How does a binder grip a surface with so little to hold? This site on a Burkholderia excisionase is built largely from short helical side chains and a pair of loop glycines, with charged glutamate, arginine and lysine residues among them. A nanobody must fit closely against the small groups while accommodating the charges.

Target sequence: MNLIETAIATAGGITAFTKALNARIEKPVTYQAVRKWAAKGHLPRTEWTGETHYAAAIESITDQKVAKIDLLASLPGTSL

Starting nanobody: QVQLVESGGGLVQAGGSLRLSCAASGSISKDYFVGWYRQAPGKQRELVATILSSGGTIYADSVKGRFTISRDNAKNTVYLQMNSLKPEDTAVYYCRHGDLYGYGESDYWGQGTQVTVSS

The two are predicted to dock like this:
Amino acid sequence: MNLIETAIATAGGITAFTKALNARIEKPVTYQAVRKWAAKGHLPRTEWTGETHYAAAIESITDQKVAKIDLLASLPGTSL
Amino acid sequence: QVQLVESGGGLVQAGGSLRLSCAASGSISKDYFVGWYRQAPGKQRELVATILSSGGTIYADSVKGRFTISRDNAKNTVYLQMNSLKPEDTAVYYCRHGDLYGYGESDYWGQGTQVTVSS
């Protein structure tokens, strides 16, 4: 299951998702960044370095239907 | 470019079942989602269930275990099987067909079908 696509669908599409995400993070992201995440099925490496907190925001947007812990279980470059 | 027709609503006693259908016609993007939403009088529209083109499904907590979303690709139709219905499920149910990535220009809503659950 692609958790990024799941979160986008839960929020009602990429426009709604990206707006909700940008309301919860310090530096807004583009639709193109979100599309890249969705295509790869995981968040960028900055989530694991602690530079960004997208996973927590996504959990909030989806009312915990997509959990932060599940989003962080898939490290970039460890395709499983 | 996409037309959605909902059907299957009606009046049912608590504990009963209904099956909603959402038939889509026209051109549909490769990467899409189909969602069922509901709106009771004086309340906000809420997500009930979603199915992705990849097959993944999502349910609202209030309907988990009672409702099942499914898809028949040959008929281009999405179903919502609603079991163990409660008066709280009374609402107008809408299907929505959306583009996951926003490359298509289509976010389409059906006209709605009334579901009424009497006690």

Numbering runs sequentially along each chain, without an antibody numbering scheme. All structures here are models, and every effect on binding is computed from them, not measured. Each step modifies the current lead, initially the starting nanobody.

What happens if we change Arg96 to Tyr? This CDR3 arginine rests against the target's Gly12 and hydrogen-bonds to its backbone.

Prediction: The substitution greatly destabilizes the complex, and no reliable pose emerges. A rigid ring probably cannot reach that backbone as the flexible arginine does.

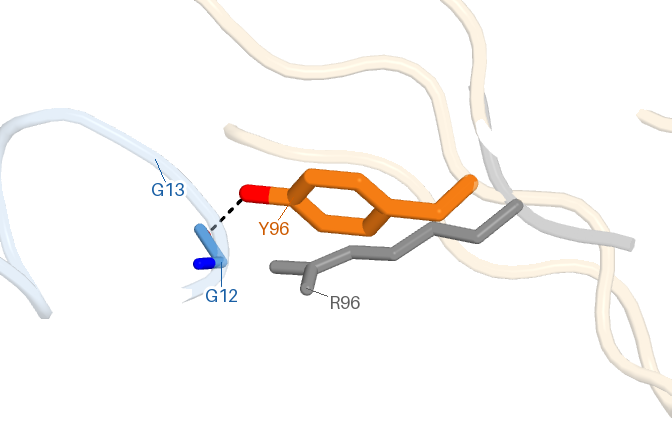
Arg96 to Tyr near target Gly12 and Gly13, with the old side chain gray, the new one orange and target residues blue. Dashes in these pictures mark polar contacts in a single prediction; the text counts only contacts that most of the models share.

What about Tyr101 to Met? The tyrosine, also in CDR3, contacts the target's Glu5 and Ala38, hydrogen-bonds to Glu5, and bonds through its backbone to Arg35.

Prediction: We expect a much weaker binder, whose position is uncertain. Methionine is hydrophobic, but may lack the broad, flat face this spot needs.

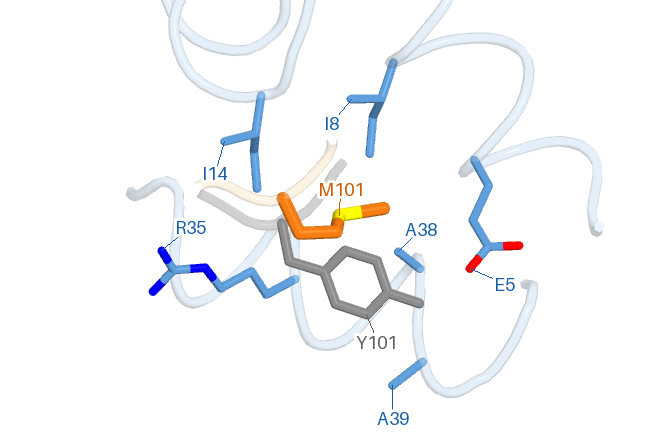
Tyr101 to Met, with target Glu5, Arg35 and Ala38.

How does Phe33 to Gln fare? This CDR1 ring lies over the target's Ala9, Gly12 and Gly13.

Prediction: It scores far below the current lead, with no dependable binding mode. Such small residues leave a shallow surface, which a ring likely covers better than a polar amide.

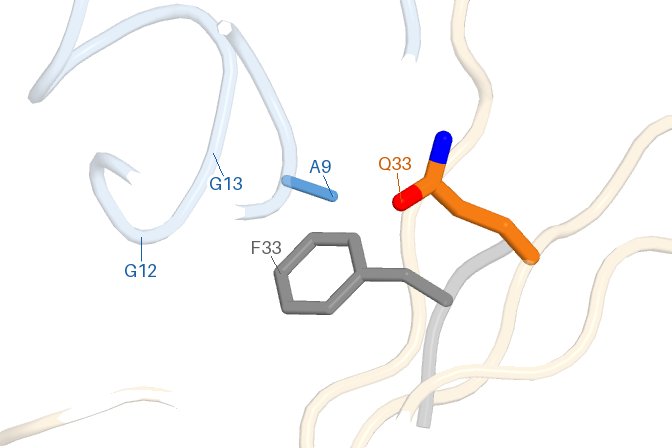
Phe33 to Gln, with target Ala9, Gly12 and Gly13.

And Phe33 to Lys, replacing the same ring over the same alanine and glycines?

Prediction: Modeled binding is sharply reduced, and the nanobody cannot be placed with confidence. Again the ring is lost, and this patch offers no opposite charge to compensate.

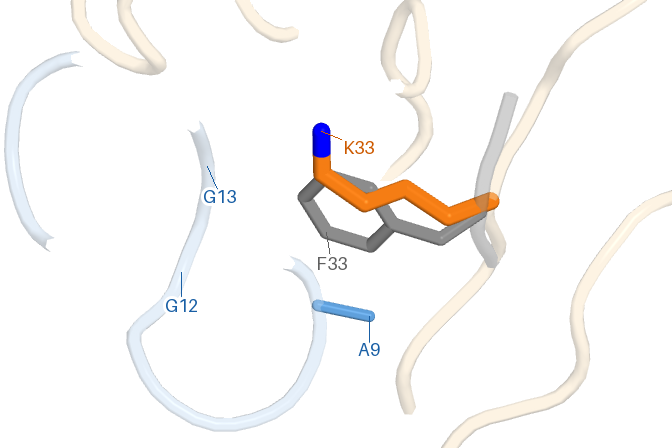
Phe33 to Lys, overlaid on the earlier pose near target Ala9, Gly12 and Gly13.

What does Leu100 to Tyr do? The CDR3 leucine nestles against Glu5, Ile8 and Ala9 on the target's first helix.

Prediction: The change is strongly deleterious and leaves the pose unresolved. Tyrosine may be too bulky for the space leucine fills.

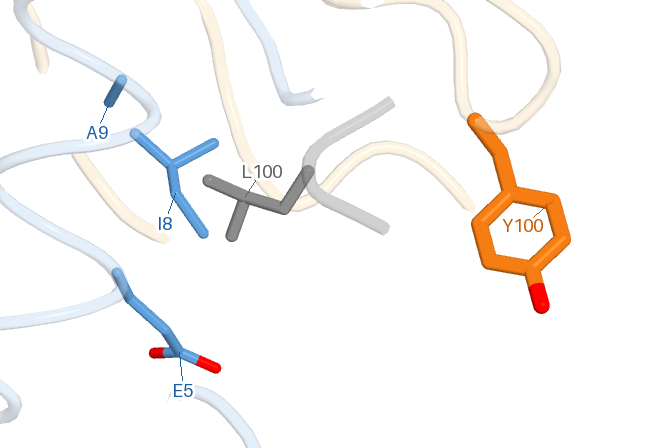
Leu100 to Tyr, overlaid on the earlier pose near target Glu5, Ile8 and Ala9.

What follows from Ser54 to Asn? This CDR2 serine only grazes the target's Glu5.

Prediction: The variant is expected to be a weaker binder, and its placement is unreliable. So faint a contact hardly explains the loss, though room may be limited.

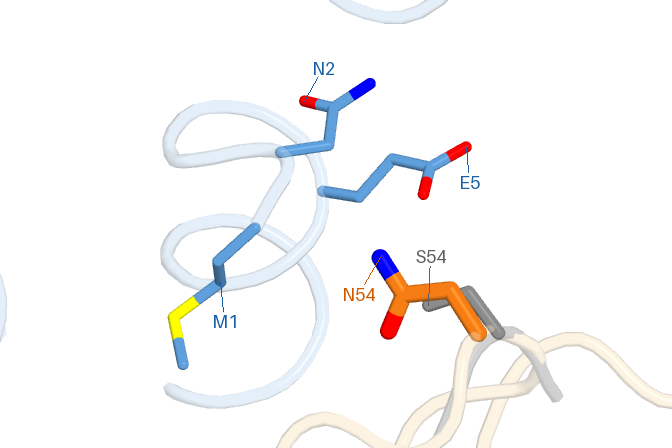
Ser54 to Asn, overlaid on the earlier pose near target Met1, Asn2 and Glu5.

Suppose we change Tyr103 to Asp, where the CDR3 ring leans on the target's Arg35?

Prediction: Computed binding is improved, and this becomes the current lead. We might imagine a salt bridge to Arg35, but Asp103 merely brushes the target's Thr15. The gains lie nearby: the binder's Tyr101 now meets Ile14, and its Gly102 backbone hydrogen-bonds to Thr15. The binder's Asp31 also no longer sits near the like-charged Glu5, although Phe33 loses contact with Gly13 and Arg96 loses its packing against Gly12. The benefit seems to come from a resettling of the interface.

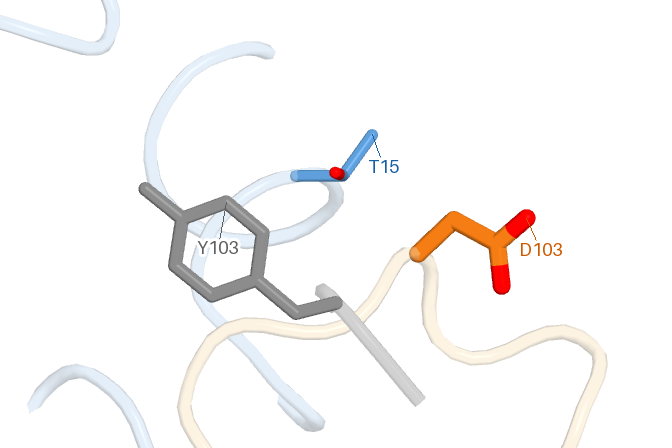
Tyr103 to Asp near target Thr15, with the old binder overlaid on the new pose.

How about Tyr101 to Arg? The tyrosine now lies against the target's Ile14, Arg35 and Ala38, and still hydrogen-bonds to Glu5.

Prediction: This scores far below the current lead and yields no trustworthy pose. Arginine could in principle pair with Glu5, but it brings positive charge toward Arg35 and, like methionine, removes the aromatic ring.

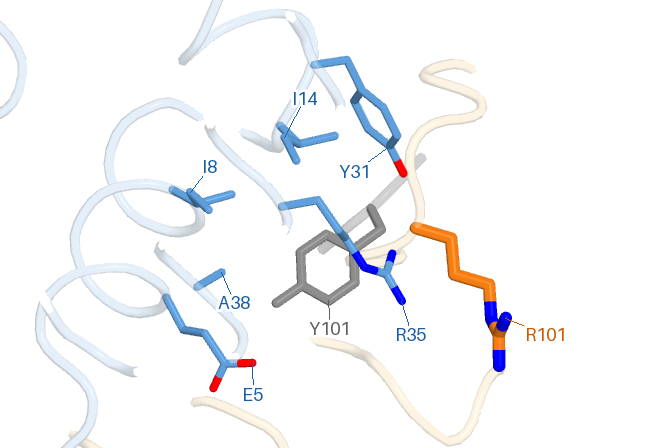
Tyr101 to Arg, overlaid on the earlier pose near target Glu5, Ile14, Arg35 and Ala38.

What comes of Ile58 to Ala? This CDR2 isoleucine presses against the target's Thr6 and Lys65.

Prediction: The substitution stabilizes the modeled complex and is carried forward. Ala58 makes only light contact with Thr6, Thr10 and Lys65, while the binder's Arg96 regains its packing against Gly12. Less bulk beside these polar residues may let the nanobody seat better elsewhere.

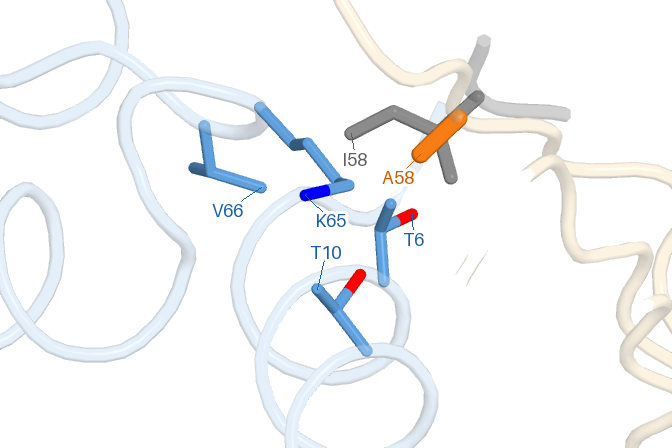
Ile58 to Ala, with target Thr6, Thr10 and Lys65.

Where does Leu100 to Gln take us? Besides touching the target's Glu5, Ile8 and Ala9, the leucine now shares a backbone-to-backbone hydrogen bond with Ile14.

Prediction: Expected binding is greatly reduced, with no clear docking arrangement. Glutamine is nearer leucine's size than tyrosine is, but its amide probably suits the nonpolar Ile8 and Ala9 poorly.

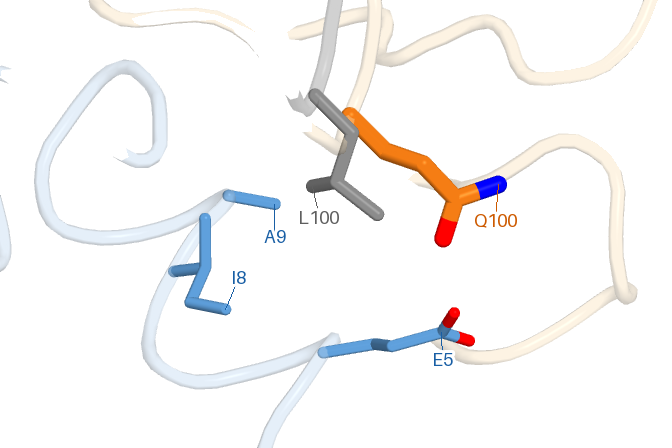
Leu100 to Gln, overlaid on the earlier pose near target Glu5, Ile8 and Ala9.

What would Tyr101 to Trp do to a position that contacts the target's Ile14, Arg35 and Ala38 and hydrogen-bonds to Glu5?

Prediction: We expect a stronger binder, which takes over as the current lead. Trp101 keeps all three packing partners but gives up the bond to Glu5, and the binder's Asp103 settles more closely against Thr15. Taken with methionine and arginine, this suggests that a broad aromatic surface matters more here than the hydroxyl's hydrogen bond.

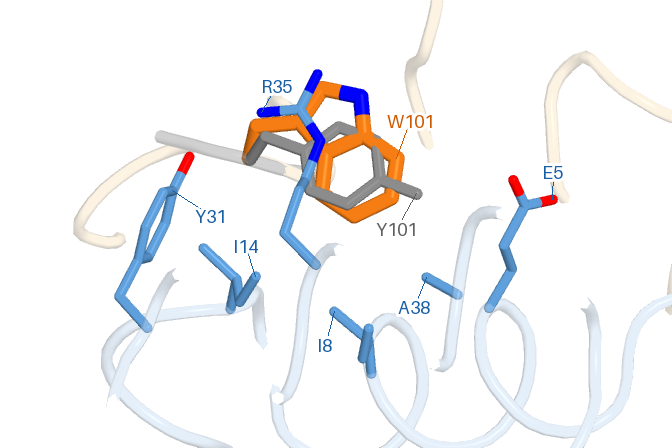
Tyr101 to Trp, with target Glu5, Ile14, Arg35 and Ala38.

What if we change Asp103 to Tyr, restoring the starting residue where aspartate now rests on the target's Thr15?

Prediction: The reversal is predicted to be highly deleterious, and no convincing pose remains. The starting design accommodated this tyrosine, so context seems to matter: with Ala58 and Trp101 present, the resettled loop may have no room for it.

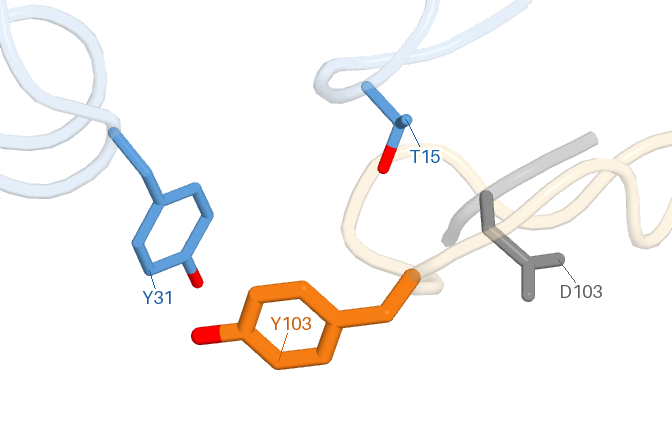
Asp103 to Tyr, with target Thr15 and Tyr31.

How does the complex respond to Tyr59 to Ile? This CDR2 tyrosine has only a glancing contact with the target's Lys65.

Prediction: Modeled binding is essentially unchanged, and the current lead keeps its tyrosine. Ile59 skims Lys65 just as lightly, so this side chain probably contributes little.

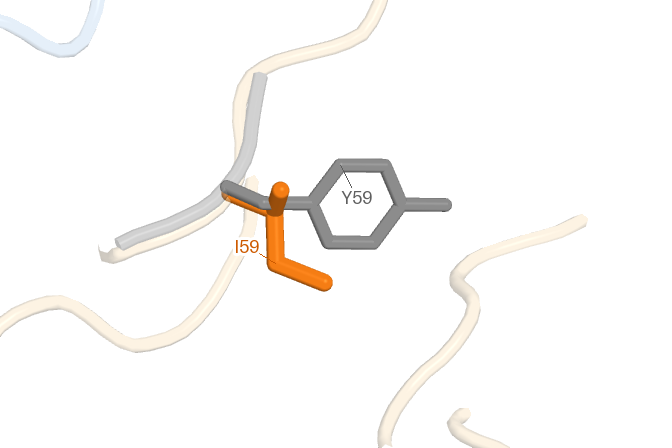
Tyr59 to Ile, with no target residue close enough to be drawn.

And Leu100 to Ile? The leucine still sits against the target's Glu5, Ile8 and Ala9, its backbone bonded to Ile14.

Prediction: Even this isomer scores far below the current lead, without a credible pose. Isoleucine branches closer to the backbone, which may spoil the fit or the loop's conformation. Hydrophobicity alone appears insufficient, and shape seems to count too.

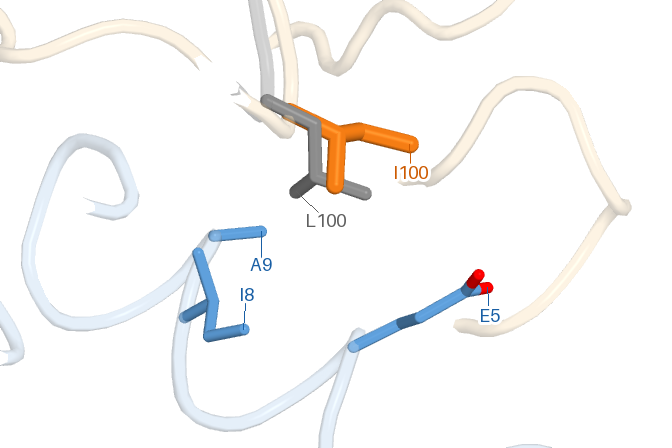
Leu100 to Ile, overlaid on the earlier pose near target Glu5, Ile8 and Ala9.

What is the effect of Phe33 to Pro, with the ring now covering the target's Ala9 and Gly12?

Prediction: The complex is severely destabilized, and its arrangement is in doubt. Proline is nonpolar but short, and it constrains the backbone. Like glutamine and lysine, it likely cannot replace the aromatic face.

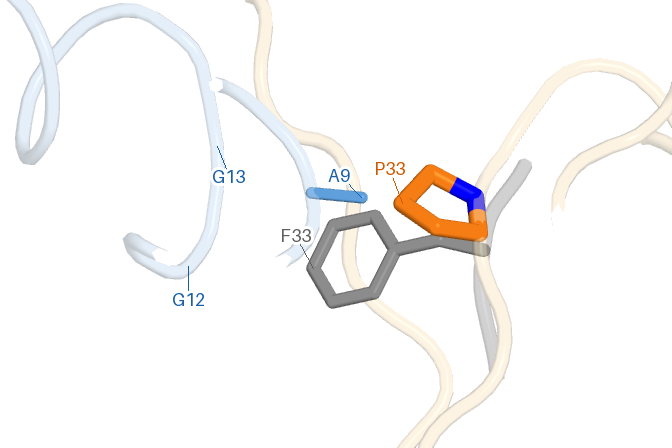
Phe33 to Pro, overlaid on the earlier pose near target Ala9, Gly12 and Gly13.

What happens with Ser54 to Asp, where serine lightly touches the target's Glu5?

Prediction: Computed binding is reduced, so serine stays. Asp54 places a negative charge near Glu5, and repulsion is plausible. Neutral asparagine also scored below serine, however, so size may matter as well.

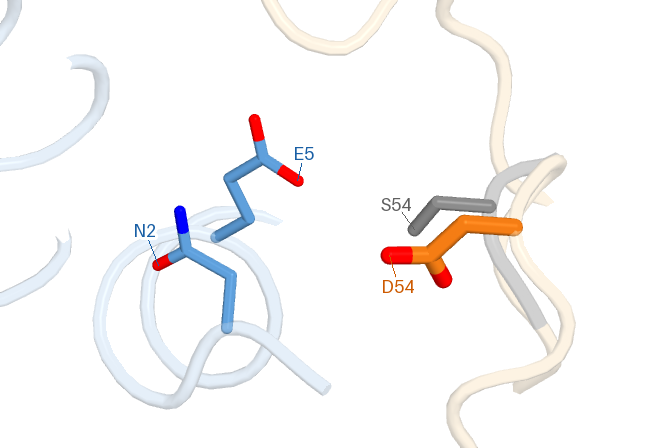
Ser54 to Asp, with target Asn2 and Glu5.

The best design therefore carries Tyr103 to Asp, Ile58 to Ala and Tyr101 to Trp. It is expected to be a much stronger binder than the starting nanobody, although its interface is modeled with only moderate confidence.

Final nanobody: QVQLVESGGGLVQAGGSLRLSCAASGSISKDYFVGWYRQAPGKQRELVATILSSGGTAYADSVKGRFTISRDNAKNTVYLQMNSLKPEDTAVYYCRHGDLWGDGESDYWGQGTQVTVSS

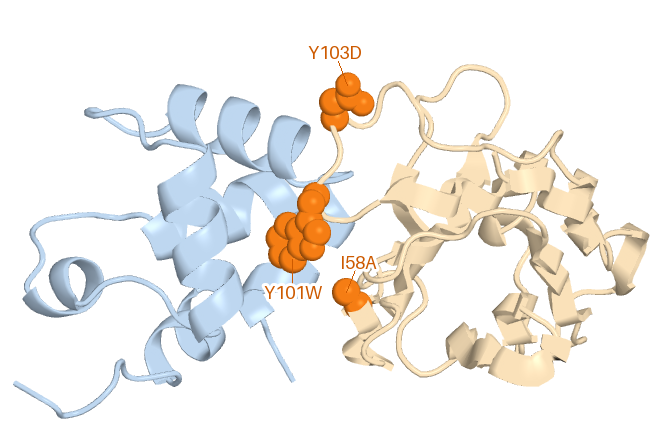
The final complex, with the target pale blue, the binder pale orange and the side chains that differ from the start shown as orange spheres.

So what does this target want? The predictions favor close-fitting cover for its first helix and glycine loop: the binder's Phe33 over Ala9 and Gly12, Leu100 against Glu5, Ile8 and Ala9, and Arg96 bonding to the Gly12 backbone. They favor a large aromatic at binder position 101, preferably tryptophan, across Ile14, Arg35 and Ala38. Backbone hydrogen bonds from the binder's Leu100 to Ile14 and Gly102 to Thr15 add support, as does packing by Leu47 and Leu52, though neither of those two leucines is varied here.

Around this core, the predictions favor small side chains on the binder: serine at 54, alanine at 58 and aspartate at 103, with some freedom at 59. They argue against losing the rings at 33 and 101, replacing Arg96 with tyrosine, altering leucine's shape or polarity at 100, returning tyrosine to 103, or bringing negative charge close to the target's Glu5.